The target is a eukaryotic deoxyuridine 5'-triphosphate nucleotidohydrolase, the enzyme that hydrolyzes dUTP. Its binding site combines strands, loops and the side of a helix, with hydrophobic patches among charged residues.

Target sequence: MTAAESNKTAPPTPPPAKRVKTTSTETMASTTTEVPTLSQSPPLLIKKLSNTAKLPTRGSAFAAGYDLYASQATSIPARGKALVETDISIAVPAGTYGRVAPRSGLASKHFIDTGAGVIDADYRGPVKVLLFNHSETEFPVAVGDRIAQLIVERIYTPEVVEVQELEESVRGAGGFGSTGTN

Starting minibinder, 74 residues: GSISFSAEEERLFAEINADPELKRKAFEAYKQMKAENGIEDEEEEDEDDFLIELRRMPKSYRRKFRAKYRRLQQ

A model of the two together, with the target as the first chain:
């Protein structure tokens, strides 16, 4: 039996009435764009703010993030930080946020790390990348360098509700001893 | 100390970064410059990132790179 996907005949109704998006594709004539019906995701909208800005790009078919490009030359001091311009603004899909993450090669080879990096779904200002340089050598950045990646992440933003007690979970209290009284 | 590049170098790096065909030719020049100077690579070279590595090299190697690149442009 045991397809990892369930073959159970009585699935519980998921409580969130999330709509299955009915993606009726009207686009049969692909002009140079990917066929969006296979991705099923809303687009990532980008506005360039200068002539040196570059659109975020995914470097391979399975890349988790979109490369972000420097729009101005700058330098990250040894053991220091810099705020690097991209000269783009973005609109991520509703229900997601943008996370600025380090590029693995820059992190492992040159000790370049990102700070902050939360882009709210309604932010329309210029995207800037905070980079830390944990090495003893200055790191120069040229226009058009790939300096970070943008990951679009689905999140929930539920209402905050205070309670006096939480229900015990099967595993949540088991590793920490008894529940409850003290 | 700071690392600086001439305005011409900065324009060149930006031009190569902006054009995939130029980047491919520049990457070939970079590999040739390294081979001619006995520079061995222990990791895969990345056609999209070699300029980052080149900019951290001594000026003499950057000059040799530019000479190679110009020849491939012709």
């Amino acid at each position: 039996m045991t397809a990892a996907e369930s073959n159970k005949t009585a699935p519980p109704t998921p409580p969130p009435a999330k709509r299955v998006k009915t993606t009726s594709t009207e686009t049969m004539a692909s002009t140079t764009t990917e066929v969006p019906t296979l991705s099923q995701s809303p687009p990532l909208l980008i506005k360039k703010l200068s002539n040196t800005a570059k659109l975020p790009t995914r470097g391979s078919a399975f890349a988790a993030g979109y490369d972000l490009y420097a729009s101005q030359a700058t330098s990250i001091p040894a053991r220091g930080k810099a705020l690097v311009e991209t000269d783009i603004s973005i609109a991520v899909p509703a229900g997601t946020y943008g996370r600025v993450a380090p590029r693995s090669g820059l992190a492992s080879k040159h000790f370049i790390d990102t700070g902050a990096g939360v882009i709210d779904a309604d932010y329309r200002g210029p995207v800037k990348v905070l980079l830390f340089n944990h090495s003893e050598t200055e790191f120069p950045v040229a226009v058009g360098d790939r300096i970070a990646q943008l990951i679009v992440e689905r999140i929930y933003t539920p209402e905050v509700v205070e309670v006096q007690e939480l229900e015990e979970s099967v595993r949540g209290a088991g590793g920490f001893g008894s529940t409850g009284t003290n | 100390g700071s690392i600086s590049f001439s305005a011409e170098e900065e324009r060149l790096f930006a031009e190569i970064n902006a054009d995939p065909e130029l980047k491919r030719k520049a990457f070939e020049a970079y590999k040739q410059m390294k081979a001619e100077n006995g520079i061995e690579d222990e990791e895969e070279e990345d056609e999209d990132d070699f300029l980052i590595e080149l900019r951290r090299m001594p000026k003499s190697y950057r000059r040799k790179f530019r000479a190679k690149y110009r020849r491939l442009q012709q």

All structures and binding outcomes here are computed, and none comes from an assay. Each step mutates the binder and is compared with the reference, meaning the best design so far.

The first step puts threonine in place of Glu53, and the predicted effect on binding is unfavorable. Glu53, in the binder's third helix, hydrogen bonds to the target's His110. Threonine is shorter and its branched side chain suits helices poorly, either of which could matter, but the variant has no reliable pose to inspect.

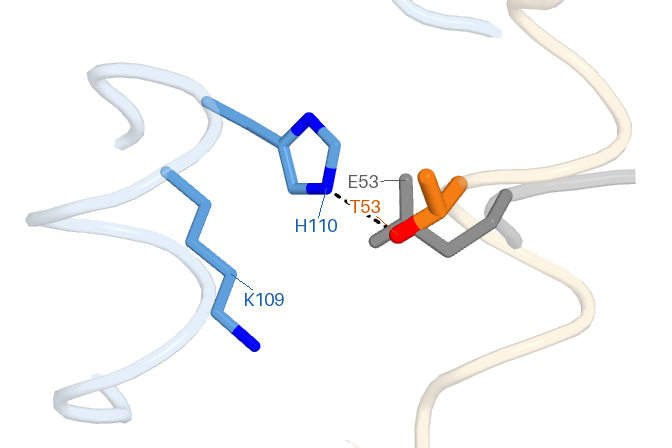
Threonine in place of Glu53 near the target's Lys109 and His110, with the old side chain gray, the new one orange and target residues blue. The close-ups each come from a single predicted structure, whose polar contacts are dashed; the discussion ignores those that don't recur across predictions.

Phenylalanine in place of Ala18, aspartate in place of Glu43 and glutamine in place of Ile52 likely make a looser binder. Ala18 has no lasting target contact, Glu43 pairs with the target's Lys109, and Ile52 rests on its Leu106, Phe139 and Asp145. A polar amide in that largely greasy spot is a plausible liability, though the mutations cannot be separated and the pose is uncertain.

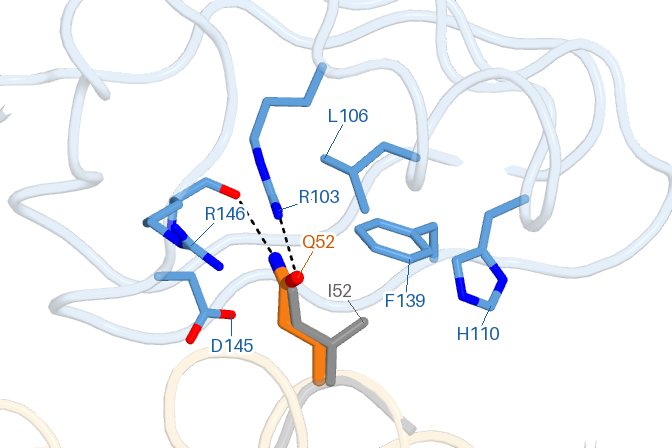
Glutamine in place of Ile52, with the target's Leu106, Phe139 and Asp145.

Should phenylalanine go in place of Glu10, recognition of the target is predicted to improve. Glu10, in the first helix, only grazes the target's Ala73, whereas the ring packs against Ala73 and Ala142. These small nonpolar residues probably suit a ring better than a carboxylate. Although the binder's Arg55 loses its contact with Ala142, this becomes the reference.

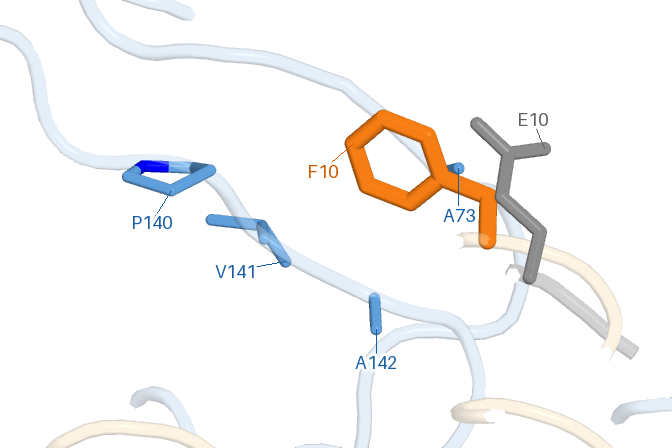
Phenylalanine in place of Glu10, with the target's Ala73, Pro140 and Ala142.

With aspartate in place of Phe50 and leucine in place of Arg55, the binder is predicted to be far less able to bind, and no dependable pose emerges. Leucine cannot keep Arg55's salt bridge to the target's Asp145. Phe50 has no steady target contact, so any harm there may come through the binder's own fold.

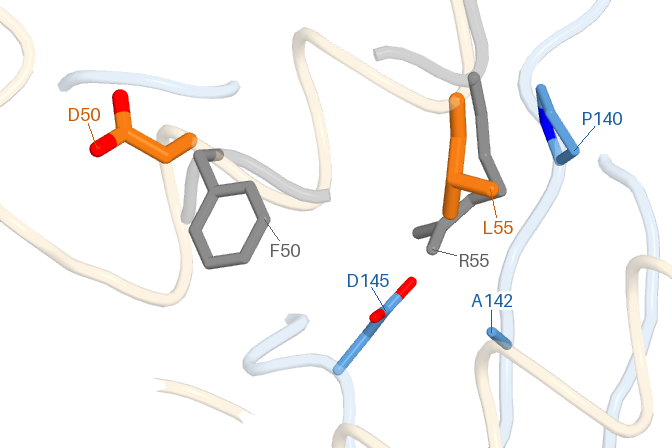
Leucine in place of Arg55 and aspartate in place of Phe50, laid onto the earlier pose beside the target's Pro140, Ala142 and Asp145.

For phenylalanine in place of Ile52, predicted affinity is improved. The ring keeps isoleucine's contacts with the target's Leu106, Phe139 and Asp145 and also reaches His110, suggesting that it fills this patch more fully. The binder's Arg56 gives up its hydrogen bonds to His110 and the Glu138 backbone, along with packing on Thr137, but Phe52 is carried forward.

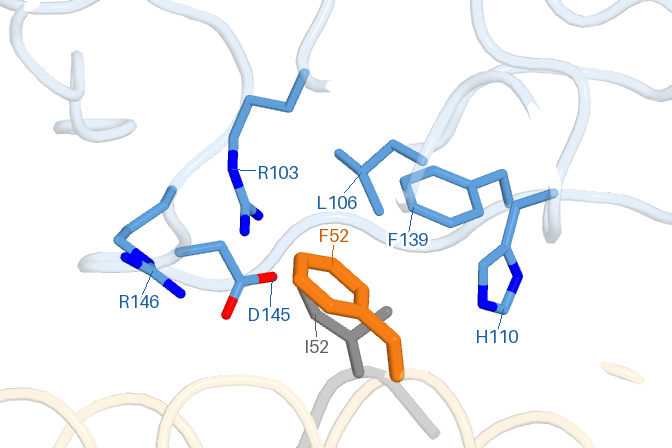
Phenylalanine in place of Ile52, with the target's Leu106, His110, Phe139 and Asp145.

The next step tests leucine in place of Phe5 and lysine in place of Phe52, and the computed call is strongly unfavorable. Phe5, in the binder's opening loop, lies against the target's Pro140. The model cannot place this variant with confidence. One likely cost is trading the ring at 52 for a charge beside the target's Leu106 and Phe139, though the leucine may contribute.

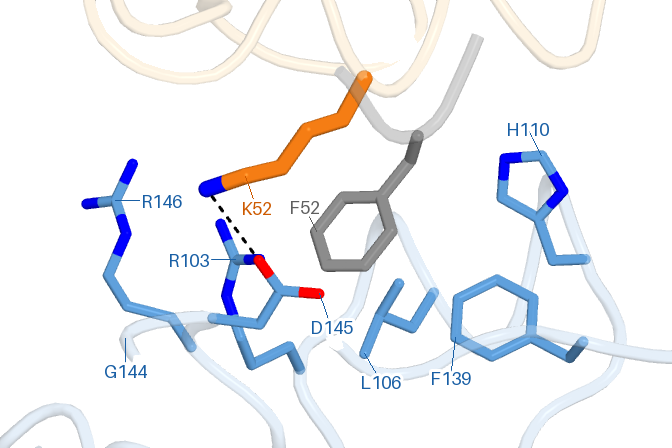
Lysine in place of Phe52, with the target's Leu106, His110 and Phe139.

Proline in place of Phe5, on its own, likely makes a much looser binder. It removes the ring that covers the target's Pro140 and restricts the loop's backbone. With no trustworthy pose, it is unclear whether either explains the result in this background.

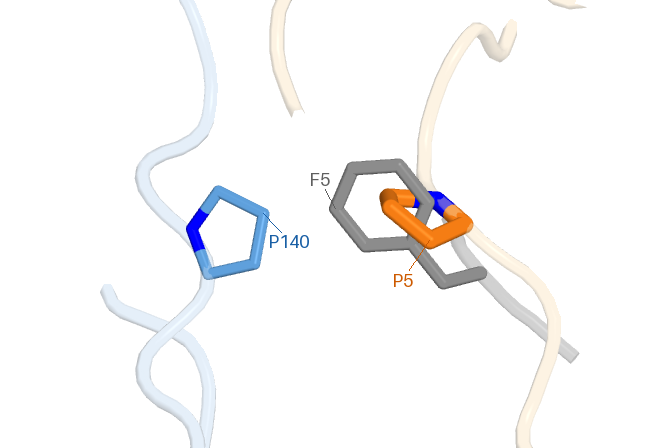
Proline in place of Phe5, laid onto the earlier pose beside the target's Pro140.

Should the binder take methionine in place of Phe10, asparagine in place of Asp49 and lysine in place of Arg55, recognition is expected to deteriorate. Methionine still touches the target's Pro140 and Ala142 but misses Ala73. Asp49's salt bridges to the target's Arg103 and Arg146 shrink to a hydrogen bond with Arg103. Lysine keeps the Asp145 salt bridge and adds contact with Pro140, and the binder's Arg56 finds new hydrogen bonds, but these gains apparently fall short.

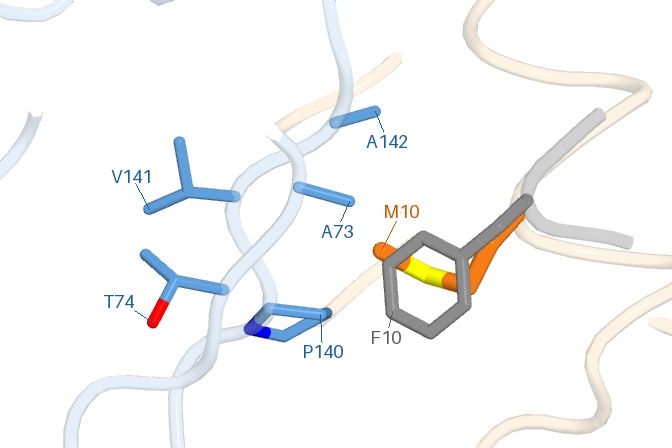
Methionine in place of Phe10, with the target's Ala73, Pro140 and Ala142.

The variant with proline in place of Phe5, serine in place of Glu53 and glutamine in place of Arg56 is predicted to be better able to bind, and becomes the reference. Proline still packs on the target's Pro140, while serine loses the hydrogen bond to His110 and only brushes it. Position 56 moves from the target's His110 and Lys109 backbone to a hydrogen bond with the Glu138 backbone. The binder's Ser4 gains a hydrogen bond to Glu138, and Arg55 gains one to the Pro140 backbone.

The same proline fares badly alone, so its effect depends on its company. Better hydrogen bonding along this stretch of the target may explain the gain, but no single mutation can claim it.

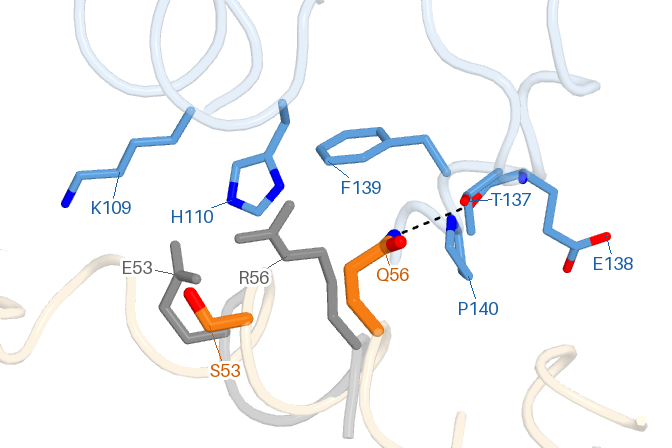
Glutamine in place of Arg56 and serine in place of Glu53, with the target's Lys109, His110 and Glu138.

With arginine in place of Ala14 and tyrosine in place of Phe52, modelled affinity is severely compromised and the pose is unresolved. Ala14 just reaches the target's Val143, and arginine may be too bulky there. Tyrosine adds a hydroxyl that may lack room or a partner near the target's Leu106 and Phe139. Either could be responsible.

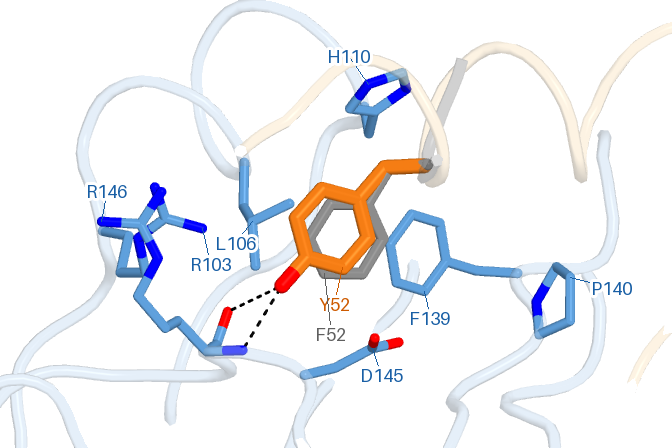
Tyrosine in place of Phe52, with the target's Leu106, His110, Phe139 and Asp145.

Valine in place of Pro5, tyrosine in place of Glu44 and tyrosine in place of Arg55 draw a strongly unfavorable prediction, with no convincing pose. Pro5 sits on the target's Pro140, and Glu44 skims its Lys109. Arg55 packs on Pro140, hydrogen bonds to its backbone and pairs with Asp145, so losing that charge is a reasonable suspect among the three.

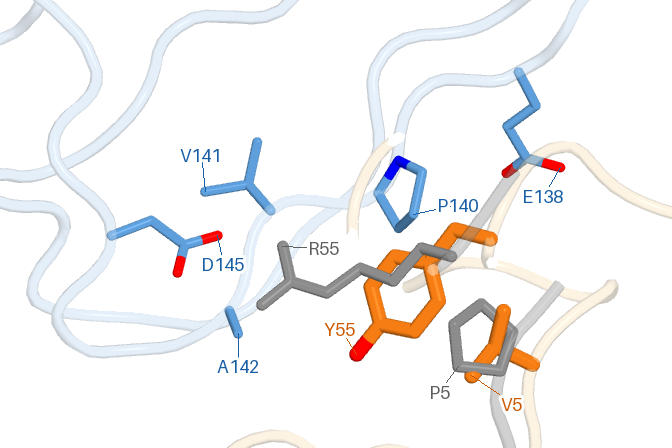
Tyrosine in place of Arg55 and valine in place of Pro5, with the target's Glu138, Pro140 and Asp145.

Isoleucine in place of Phe10, isoleucine in place of Phe52 and arginine in place of Gln56 likely make a far looser binder. The rings on the target's Ala73 and Leu106 patches both go, as does the glutamine that bonds to its Glu138 backbone. No clear pose results, but the loss fits the earlier gains from each phenylalanine.

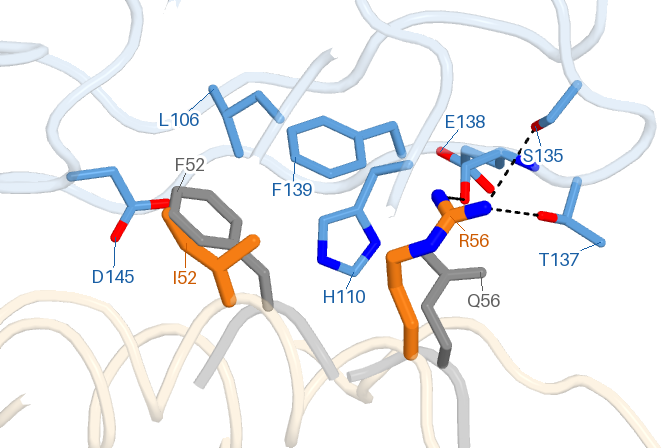
Isoleucine in place of Phe52 and arginine in place of Gln56, with the target's Leu106, His110, Glu138 and Phe139.

Should tryptophan go in place of Phe10, threonine in place of Asp48 and methionine in place of Arg55, predicted recognition deteriorates sharply. Tryptophan may overfill the space by the target's Ala73, threonine removes an acid beside its Arg146, and methionine cannot form a salt bridge with its Asp145. Without a credible pose, all three remain candidates.

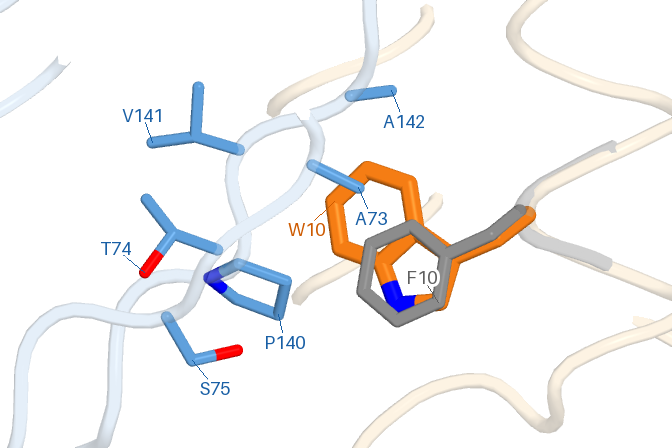
Tryptophan in place of Phe10, laid onto the earlier pose beside the target's Ala73, Pro140 and Ala142.

Proline in place of Asn17 is expected to leave the binder far less able to bind, and its placement is uncertain. Asn17 hydrogen bonds to the target's Val143 backbone and Asp145, and packs against Gly144. Proline cannot supply those side-chain bonds and may also distort the first helix.

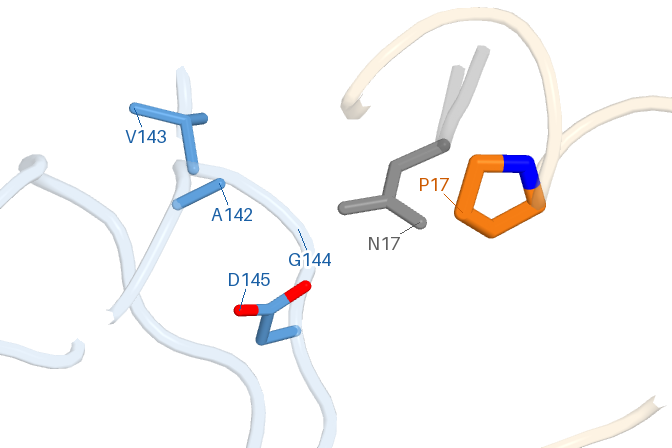
Proline in place of Asn17, with the target's Val143, Gly144 and Asp145.

For leucine in place of Phe10, tryptophan in place of Asp46 and threonine in place of Gln56, predicted affinity is heavily compromised. Leucine offers less surface to the target's Ala73, Pro140 and Ala142, and threonine may be too short to reach its Glu138 backbone. Asp46 has only a glancing contact with the target's Arg146. The pose is unreliable and the cause cannot be isolated.

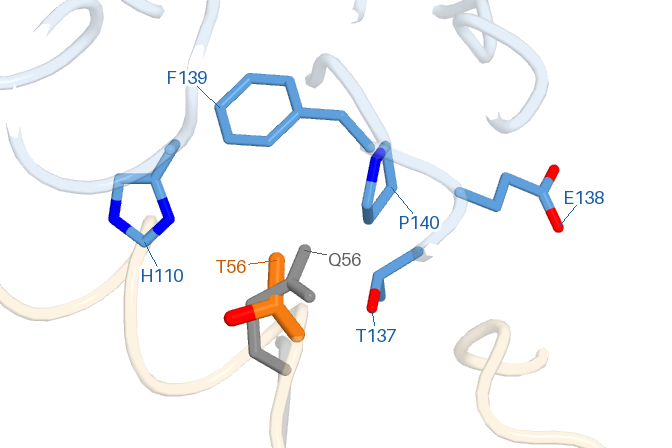
Threonine in place of Gln56, with the target's Thr137, Glu138 and Phe139.

Arginine in place of Asp48 comes next, and the computed call is strongly unfavorable. Both side chains pack against the target's Arg146 from a binder loop, but arginine brings a positive charge close to it. Repulsion is the natural inference.

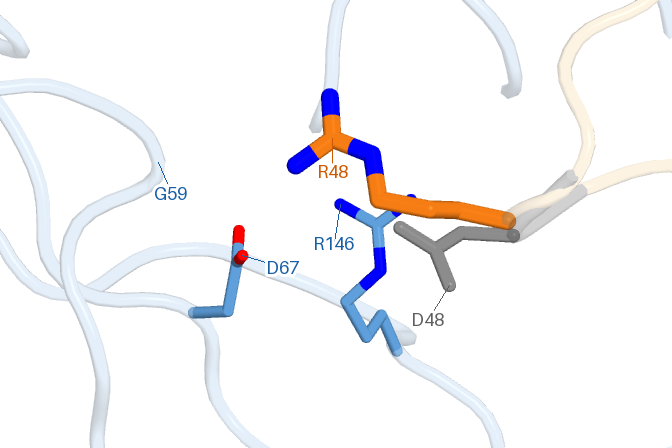
Arginine in place of Asp48, with the target's Arg146.

Tyrosine in place of Phe13 and leucine in place of Gln73 likely make a tighter binder, and both are kept. Tyrosine packs on the target's Ala142 just as phenylalanine does, and the binder's position 73, in its fourth helix, has no stable target contact either way. Elsewhere, the binder's Ile3 gains packing on the target's Glu138, and Gln56 a hydrogen bond to Thr137. The mutated residues' own contacts do not explain the gain.

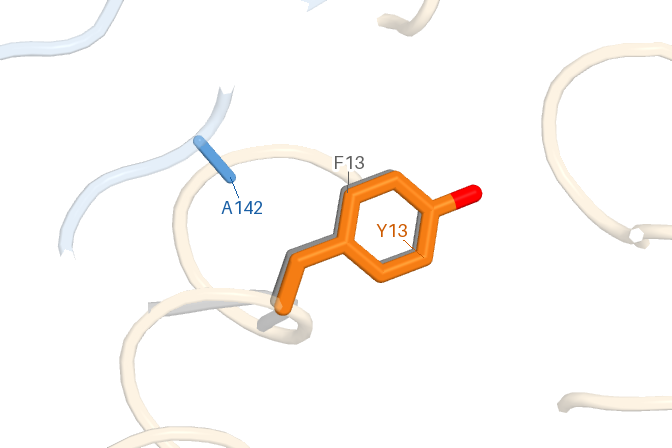
Tyrosine in place of Phe13, with the target's Ala142.

Should glutamine go in place of Asn17, recognition is predicted to deteriorate greatly, with no well-defined pose. Asn17 engages the target's Val143, Gly144 and Asp145, while its backbone hydrogen bonds to Lys54. Glutamine carries the same amide one carbon farther out, so this loop seems to need asparagine's exact reach.

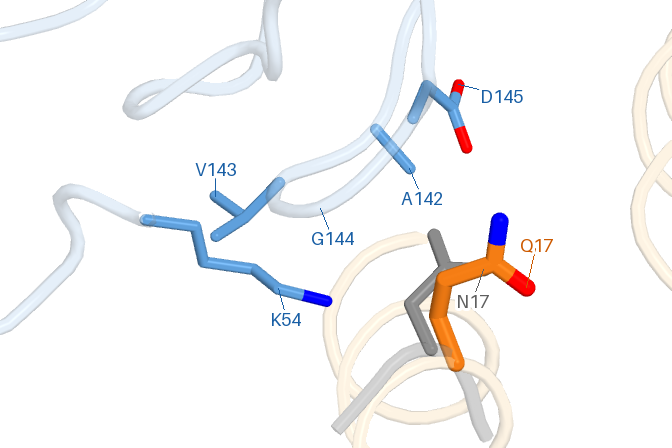
Glutamine in place of Asn17, with the target's Lys54, Val143, Gly144 and Asp145.

The best design overall is therefore the reference carrying Pro5, Phe10, Tyr13, Phe52, Ser53, Gln56 and Leu73. It is predicted to bind far better than the start, with a confidently modelled interface.

Final sequence: GSISPSAEEFRLYAEINADPELKRKAFEAYKQMKAENGIEDEEEEDEDDFLFSLRQMPKSYRRKFRAKYRRLLQ

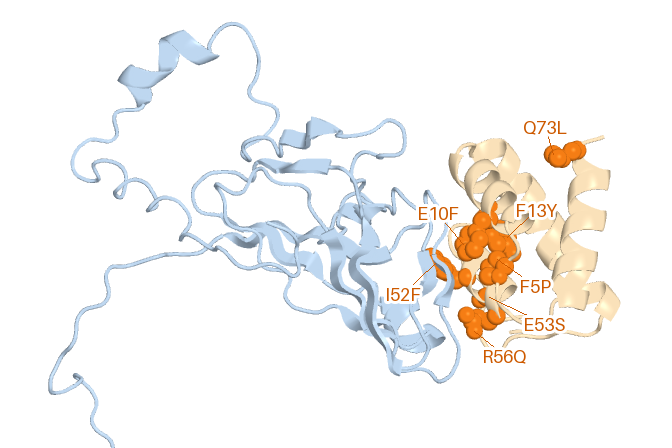
The final complex, with the target pale blue, the binder pale orange and side chains that differ from the start as orange spheres.

For this target, the predictions favor phenylalanine at binder position 10, over the target's Ala73, Pro140 and Ala142, and at 52, against its Leu106, His110 and Phe139. They also favor asparagine at 17 for the target loop from Val143 to Asp145, and a negative charge at 48 facing Arg146. With less direct evidence, they support keeping the binder's Asp49 by the target's Arg103 and Arg146, and its Arg55 by Asp145. The binder's Pro5, Ser53 and Gln56 are supported only as a set, and Tyr13 and Leu73 only as a pair.

The clearest things to avoid are proline or a longer amide at 17 and a positive charge at 48. Variants that replace either phenylalanine or remove the charge at 55 also fare worse in the predictions, although each carries other mutations that may share the blame.